# Substitutions in a nanobody directed at an AraC/XylS-type helix-turn-helix protein

The starting nanobody (VHH) covered a largely hydrophobic helical surface on its target, an HTH araC/xylS-type domain-containing protein, together with part of the target's C-terminal tail.

Target sequence: MSRLFSGETGLSVRRWRRQMHVVVALPMLAGGKTVQAIADELGYDSAGAFVTMFRKTVGAPPKRFLAERSTRLRGPSLSAGNPSGTAR

Starting nanobody sequence: DVQLVESGGGLVQPGGSLRLSCAASESIFSGNIMAWYRQGPGEQRELVAVINNLGFTLYADSVKGRFTISRDNAKNMVYLLMSNLRPEDTAVYYCNRLGGEPWGQGTQVTVSS

This is the structural model for those sequences.
């Protein structure tokens, strides 16, 4: 992974946390977990708080995003890749 | 005002490779989670690969192990290296930020004997 950014105050930490929460949430959504279960697992105070973060980051609520973008992401098929571009 | 330009598609035989490129405006690219999507004939657009600003990646099960998404943050570029292509990979490929609109024109990938 090539990282060319440097940390800023608390705003950078919150921005990166959202980036990671979305990446973690996508496989859970594709695997059929409820928004409430995902919010609980990620430490949000409510499903609504998670939905607000997701909508702000992604531009659509989780259920709408999943329904409009792909059904082929269902199941545990999503996985993190190596940041250096390794195929597996 | 063109904000996304996908390129690198073409006609290739099964087992072949292609490298797709996406030039994105700074407003679409900077700090955002980027993704490749594809839309096959008569199908809905589907998410293929995701890469966040830190370089963490996710892949659809159908392409895992064959496709590699990468990004160049200095150039606002996203890439999709496609290997061991199959006829079912035939689609128009689109790049965008996750959940973003509008869409670019896409780049056609056709895998045929």
């Amino acid at each position: 992974m090539s990282r060319l950014f440097s940390g800023e105050t608390g705003l950078s930490v919150r921005r990166w946390r959202r980036q990671m929460h979305v990446v973690v949430a996508l496989p859970m959504l594709a695997g059929g977990k409820t928004v409430q279960a995902i919010a609980d697992e990620l430490g949000y105070d409510s499903a609504g708080a998670f939905v607000t973060m997701f909508r702000k980051t992604v531009g659509a609520p989780p259920k709408r995003f999943l329904a409009e973008r792909s059904t082929r992401l269902r199941g545990p098929s999503l996985s993190a890749g190596n940041p250096s571009g390794t195929a597996r | 005002d063109v904000q996304l330009v996908e390129s690198g598609g073409g006609l290739v035989q099964p087992g072949g490779s292609l490298r797709l490129s996406c030039a994105a405006s700074e407003s679409i690219f900077s700090g955002n989670i980027m993704a490749w999507y594809r839309q096959g004939p008569g199908e809905q657009r589907e998410l293929v690969a995701v890469i966040n600003n830190l370089g963490f990646t996710l892949y659809a099960d159908s392409v895992k192990g064959r496709f590699t998404i990468s990004r160049d943050n200095a150039k606002n570029m996203v890439y999709l290296l496609m290997s061991n292509l199959r006829p079912e990979d035939t689609a128009v490929y689109y790049c965008n930020r996750l959940g973003g609109e509008p869409w670019g024109q896409g780049t056609q990938v056709t895998v045929s004997s």

Residues were numbered sequentially along each chain, not by an antibody scheme. All structures were computed rather than measured, as was every verdict on whether binding rose, fell or held. Each mutant was made from the best nanobody so far, called the template, and compared with it.

## 1. L54I

L54I altered a CDR2 leucine that rested on target W16 and M20. The mutant came out behind in the prediction and was set aside. It had no reliable binding pose, so contacts could not explain the result, although branching nearer the backbone may have fitted this surface less well.

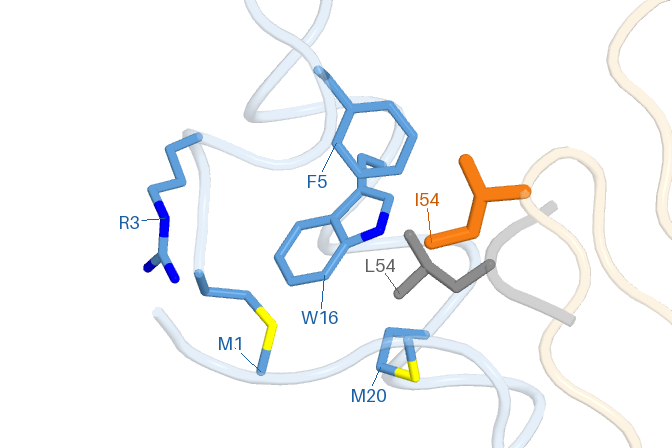
L54I is shown with target W16, M20 and nearby residues, with the old side chain gray, the new one orange and the target blue. Throughout, dashed lines are the polar contacts of just the one model drawn; some don't hold up in repeat predictions, and the text doesn't count them.

## 2. L98V

In CDR3, L98V shortened a leucine lying against target L26, V58 and F65. The prediction put this mutant far behind, and leucine stayed. No dependable pose emerged. Valine is also hydrophobic, but may have been too short to reach across this nonpolar cluster.

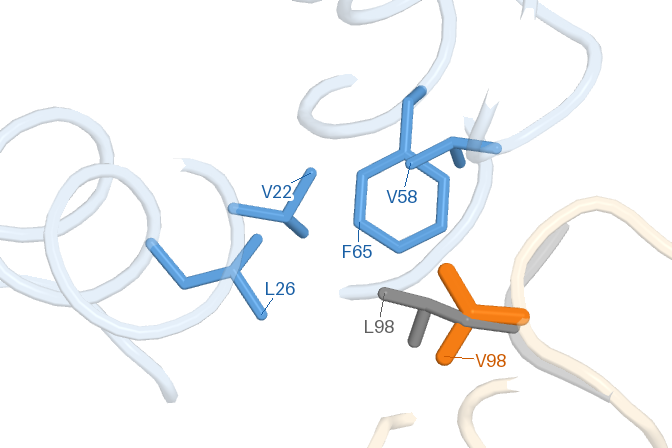
L98V is shown with target V22, L26, V58 and F65.

## 3. G55F

G55F added an aromatic ring at a CDR2 position with no lasting target contact. It came out ahead in the prediction and became the template. F55 made no stable contact either. Elsewhere, binder D61 gained a hydrogen bond to target S77, and binder L47 left target L73. These contacts did not clearly explain the gain, which may have reflected a less flexible loop once glycine was replaced.

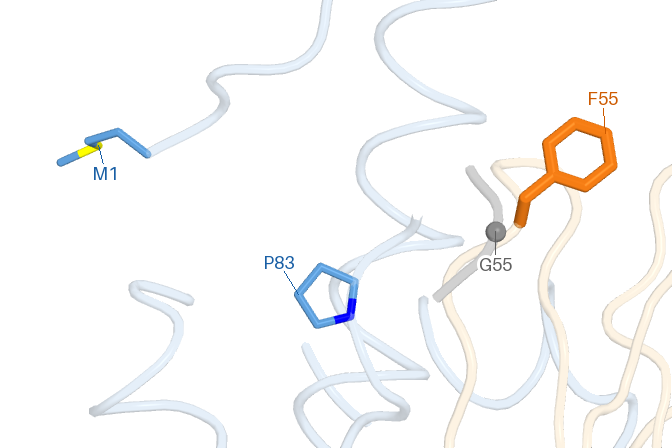
G55F is shown with target M1 and P83.

## 4. L58F

L58F enlarged a CDR2 side chain that touched target V23, L26 and P27 on the helix and S79 and A80 on the tail. This mutant fell far behind in the prediction and was dropped. F58 kept only target L26 and P27, the pose shifted, and binder Y59 and D61 lost their backbone hydrogen bonds to the tail. The ring was probably too bulky to sit between helix and tail.

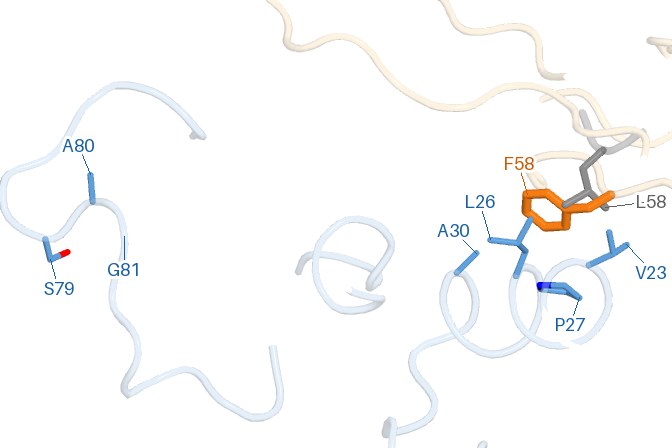
L58F is shown with target V23, L26, P27, S79 and A80.

## 5. L98N

L98N placed an amide where leucine met target L26, V58 and F65. It came out far behind in the prediction, leaving the template unchanged. The nanobody could not be placed with confidence. Asparagine is close to leucine in shape, which suggested that polarity was poorly tolerated here.

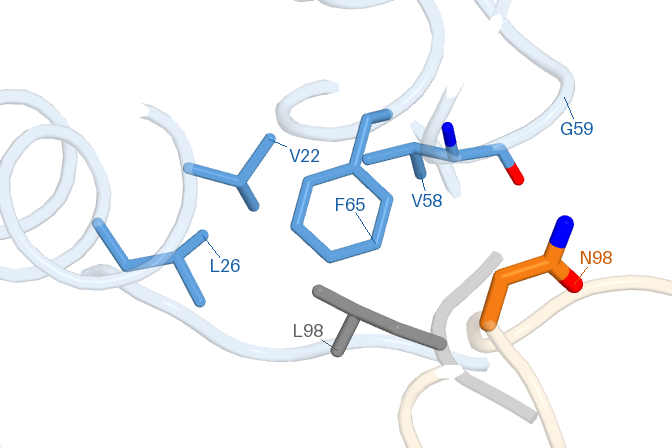
L98N is shown with target V22, L26, V58, G59 and F65.

## 6. R97S

R97S removed a CDR3 arginine that hydrogen-bonded to the backbone of target V58. The prediction placed the mutant ahead, and the template became G55F/R97S. Serine had no persistent target contact, but the pose shifted and the framework found new partners. Binder Y37 hydrogen-bonded to target R69, binder Q44 bonded to the backbone of target A67, and the backbones of binder R45 and target S70 paired. Earlier contacts with target S77, L78 and S79 were lost. Removing the long, charged side chain may have allowed the framework to settle more favorably.

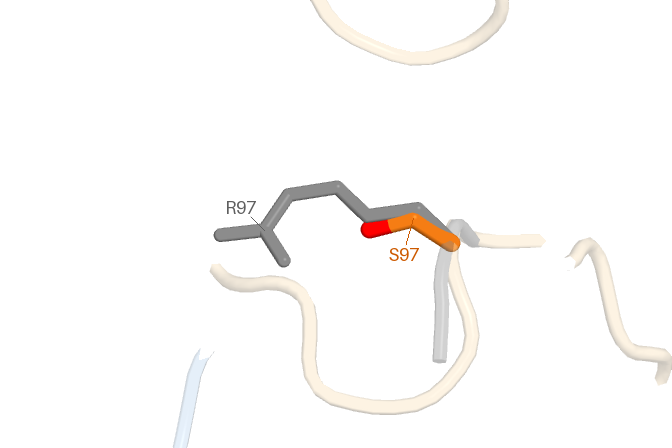
R97S is shown with no target residue near enough to be drawn.

## 7. F56I

F56I exchanged the CDR2 ring lying on target M20 for a branched aliphatic group. The mutant finished far behind in the prediction, so phenylalanine was kept. I56 still touched target M20, but the nanobody adopted a different pose. The broad, flat ring may have helped to set its orientation on the helix.

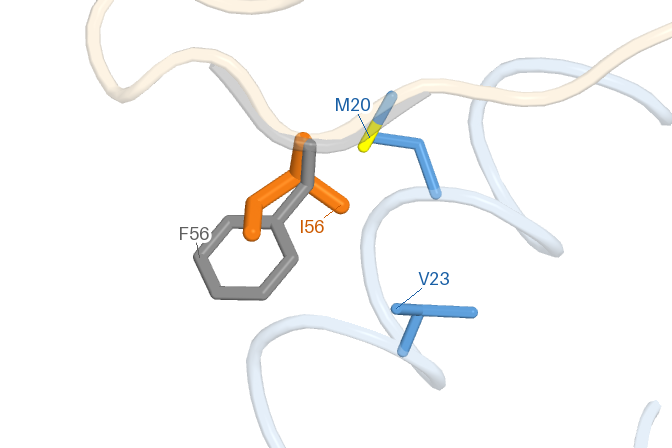
F56I is shown with target M20 and V23.

## 8. L54E

L54E introduced a negative charge where leucine covered target W16 and M20. In the prediction it came out far behind, and it was discarded. In a different pose, E54 formed a hydrogen bond with target S12 and a salt bridge with target R15. These polar contacts apparently did not make up for the lost hydrophobic packing.

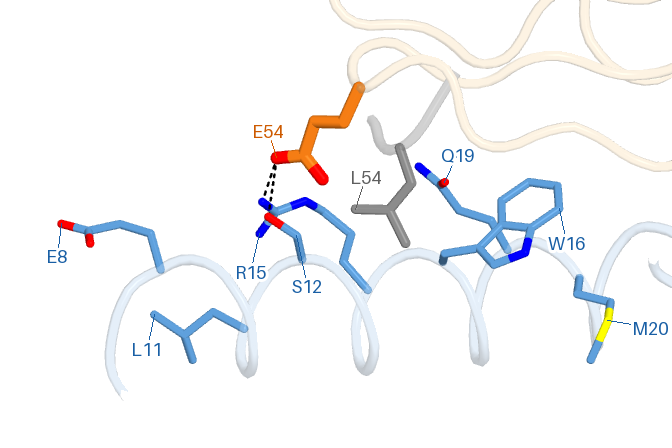
L54E is shown with target S12, R15, W16, Q19 and M20.

## 9. G100K

G100K attached a long, basic side chain to a CDR3 glycine whose backbone hydrogen-bonded to target R69. The mutant trailed far behind in the prediction and was not retained. No convincing pose was found. Repulsion from target R69 or the loss of glycine's backbone freedom could have been responsible.

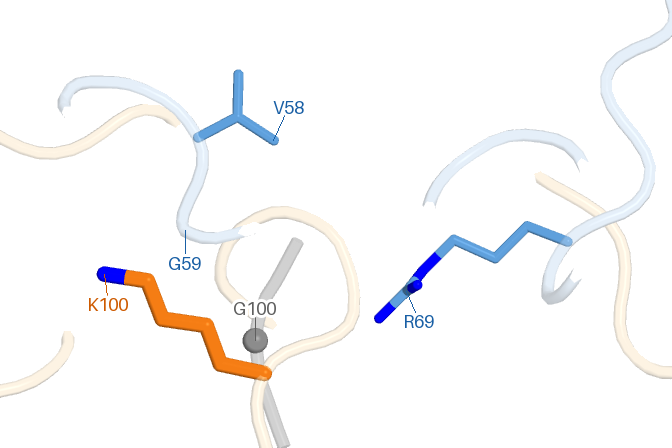
G100K is shown with target V58, G59 and R69.

## 10. L54Y

L54Y put a phenolic ring in place of the leucine on target W16 and M20. This mutant came out ahead in the prediction, making L54Y/G55F/R97S the template. Y54 lay against target W16 and Q19, while binder F56 gained contact with target V23 and binder L58 with target P76. A large, uncharged ring probably suited the tryptophan surface and helped to seat the rest of CDR2.

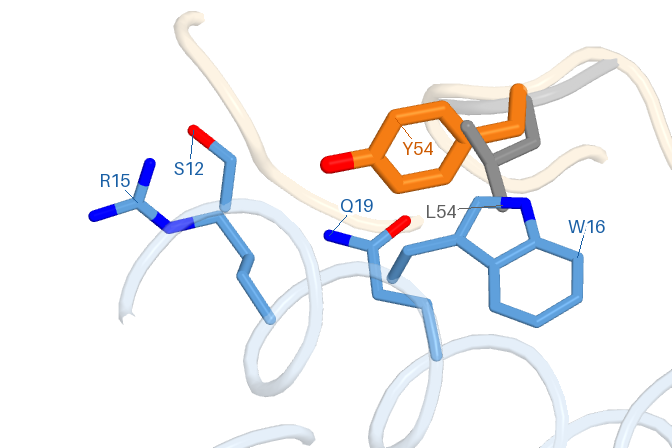
L54Y is shown with target S12, R15, W16 and Q19.

## 11. L98K

L98K brought a positive charge to the CDR3 position facing target L26, V58 and F65. The prediction left it far behind the template, which was kept. K98 lay against target G59 instead, the pose shifted, and binder Y37 and Q44 lost their hydrogen bonds to target R69 and A67, respectively. The cost of burying a charge likely kept lysine out of the hydrophobic cluster.

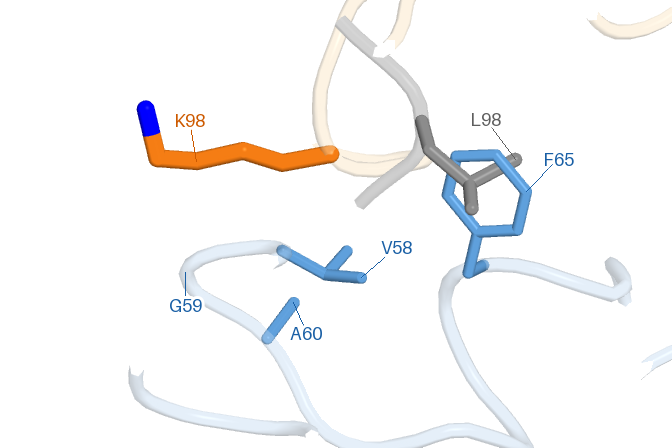
L98K is shown with target V58, G59, A60 and F65.

## 12. Y54S

Y54S kept a hydroxyl group but removed the ring that contacted target W16 and Q19. The mutant came out far behind in the prediction, and tyrosine remained. S54 only grazed target W16. In the shifted pose, binder N52 lost its hydrogen bond to the backbone of target Q19, and binder F56 left target V23. Tyrosine's value therefore seemed to lie mainly in its packing surface.

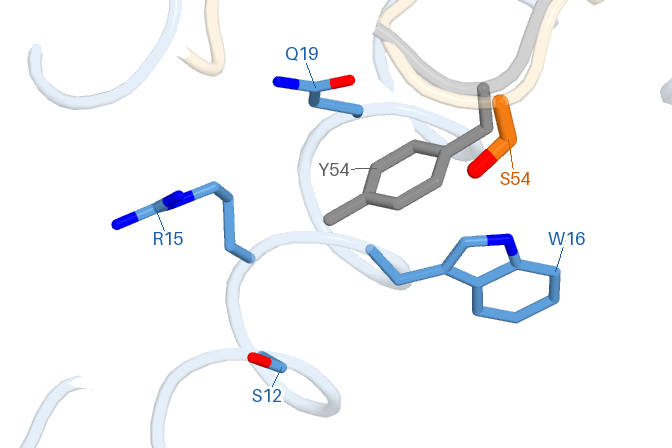
Y54S is shown with target S12, R15, W16 and Q19.

## 13. F55Y

F55Y added a hydroxyl to a CDR2 ring that had no consistent partner on the target. The two designs came out about level in the prediction, and the template kept F55. Y55 likewise formed no lasting contact, which probably explained why either ring served.

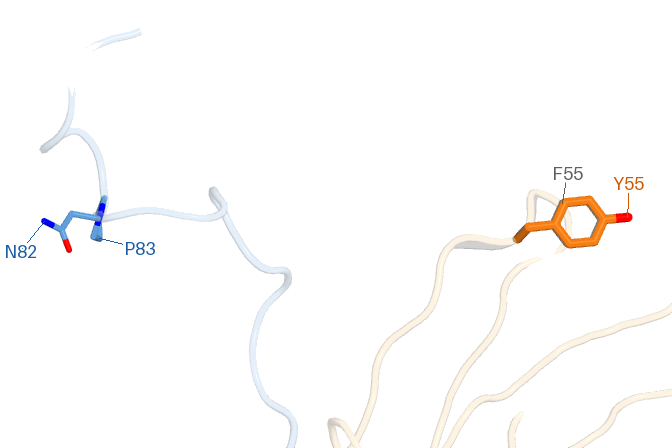
F55Y is shown with target N82 and P83.

## 14. G99Y

G99Y replaced a CDR3 glycine whose backbone hydrogen-bonded to that of target V58. The prediction placed this mutant far behind, and glycine was retained. Y99 made extensive contact with target V58, G59, A60, F65, E68 and R69, including hydrogen bonds to E68 and R69. However, the pose shifted, and binder Q44 and R45 lost contacts with target A67, R69 and S70. The ring appeared to gain its local contacts at the framework's expense.

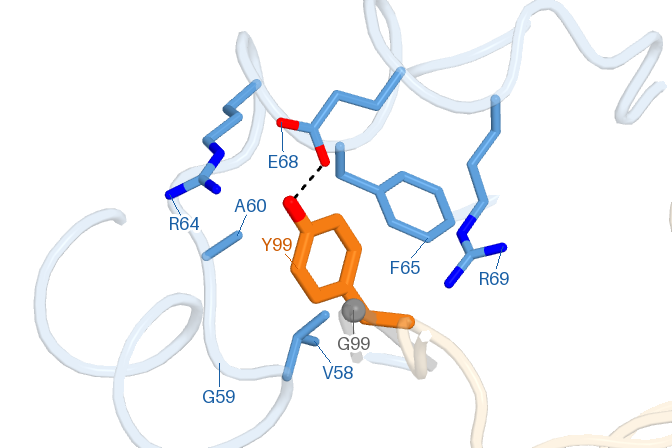
G99Y is shown with target V58, G59, A60, F65, E68 and R69.

## 15. L58V

L58V trimmed the CDR2 leucine that now touched target V23, L26, P27, G75 and P76. It ran roughly even with the template in the prediction and was not adopted. Binder V58 contacted target V23, P27, L73 and P76, and binder V50 picked up target L26. Binder E46 and F55 gained hydrogen bonds to target T71 and S79, respectively, while backbone pairing with target S70 was lost. The interface seemed able to adjust around a smaller aliphatic group, with gains offsetting losses.

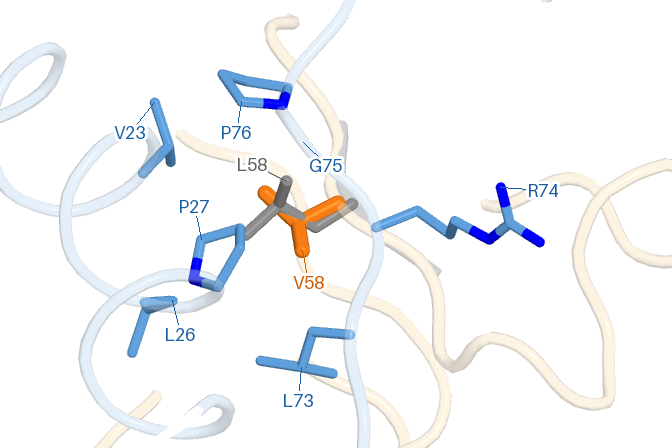
L58V is shown with target V23, L26, P27, L73 and P76.

## 16. L98Y

L98Y substituted an aromatic side chain for the leucine set against target L26, V58 and F65. The mutant ended far behind in the prediction and was not carried forward. It gave no trustworthy pose. Tyrosine was plausibly too large, or too polar at its tip, for this site.

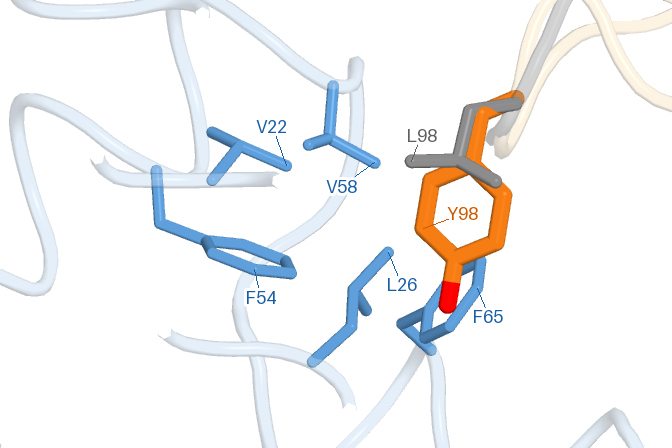
L98Y is shown with target residues V22, L26, F54, V58 and F65.

## The final design and the target's preferences

The best design was L54Y/G55F/R97S, which came out far ahead of the starting nanobody in the prediction and had a confidently modelled interface.

Final nanobody sequence: DVQLVESGGGLVQPGGSLRLSCAASESIFSGNIMAWYRQGPGEQRELVAVINNYFFTLYADSVKGRFTISRDNAKNMVYLLMSNLRPEDTAVYYCNSLGGEPWGQGTQVTVSS

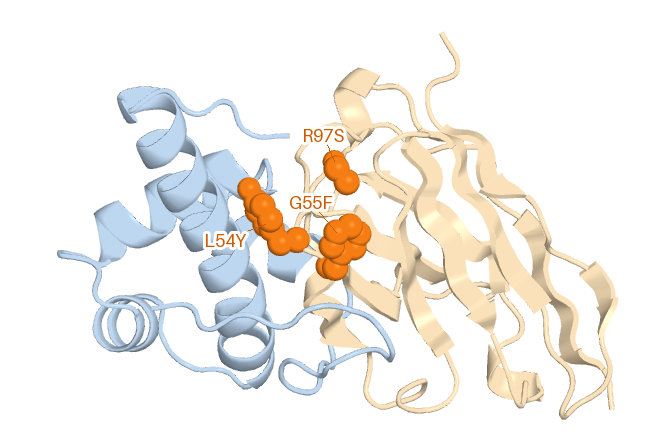
The final complex is shown with the target pale blue, the binder pale orange and the side chains changed by L54Y/G55F/R97S as orange spheres.

The predictions favored closely fitting, largely hydrophobic side chains on the target's helices. In CDR2, this meant tyrosine at binder position 54 against target W16 and Q19, phenylalanine at 56 against target M20 and V23, and leucine or valine at 58 between helix and tail. In CDR3, it meant leucine at 98 against target L26, V58 and F65, where shorter, polar, charged and aromatic replacements all fell far behind.

Around this core, the predictions favored glycines at binder positions 99 and 100, whose backbones bonded to target V58 and R69. In the preferred pose, binder Y37 and Q44 hydrogen-bonded to target R69 and A67, and binder R45, L47, Y59 and D61 paired with the tail's backbone. An aromatic residue at binder position 55 and serine rather than arginine at 97 were also favored, apparently through indirect effects.

The changes to avoid, according to the predictions, were a small, acidic or β-branched residue at binder position 54, loss of the ring at 56, a ring at 58, the tested departures from leucine at 98, and large side chains at 99 or 100.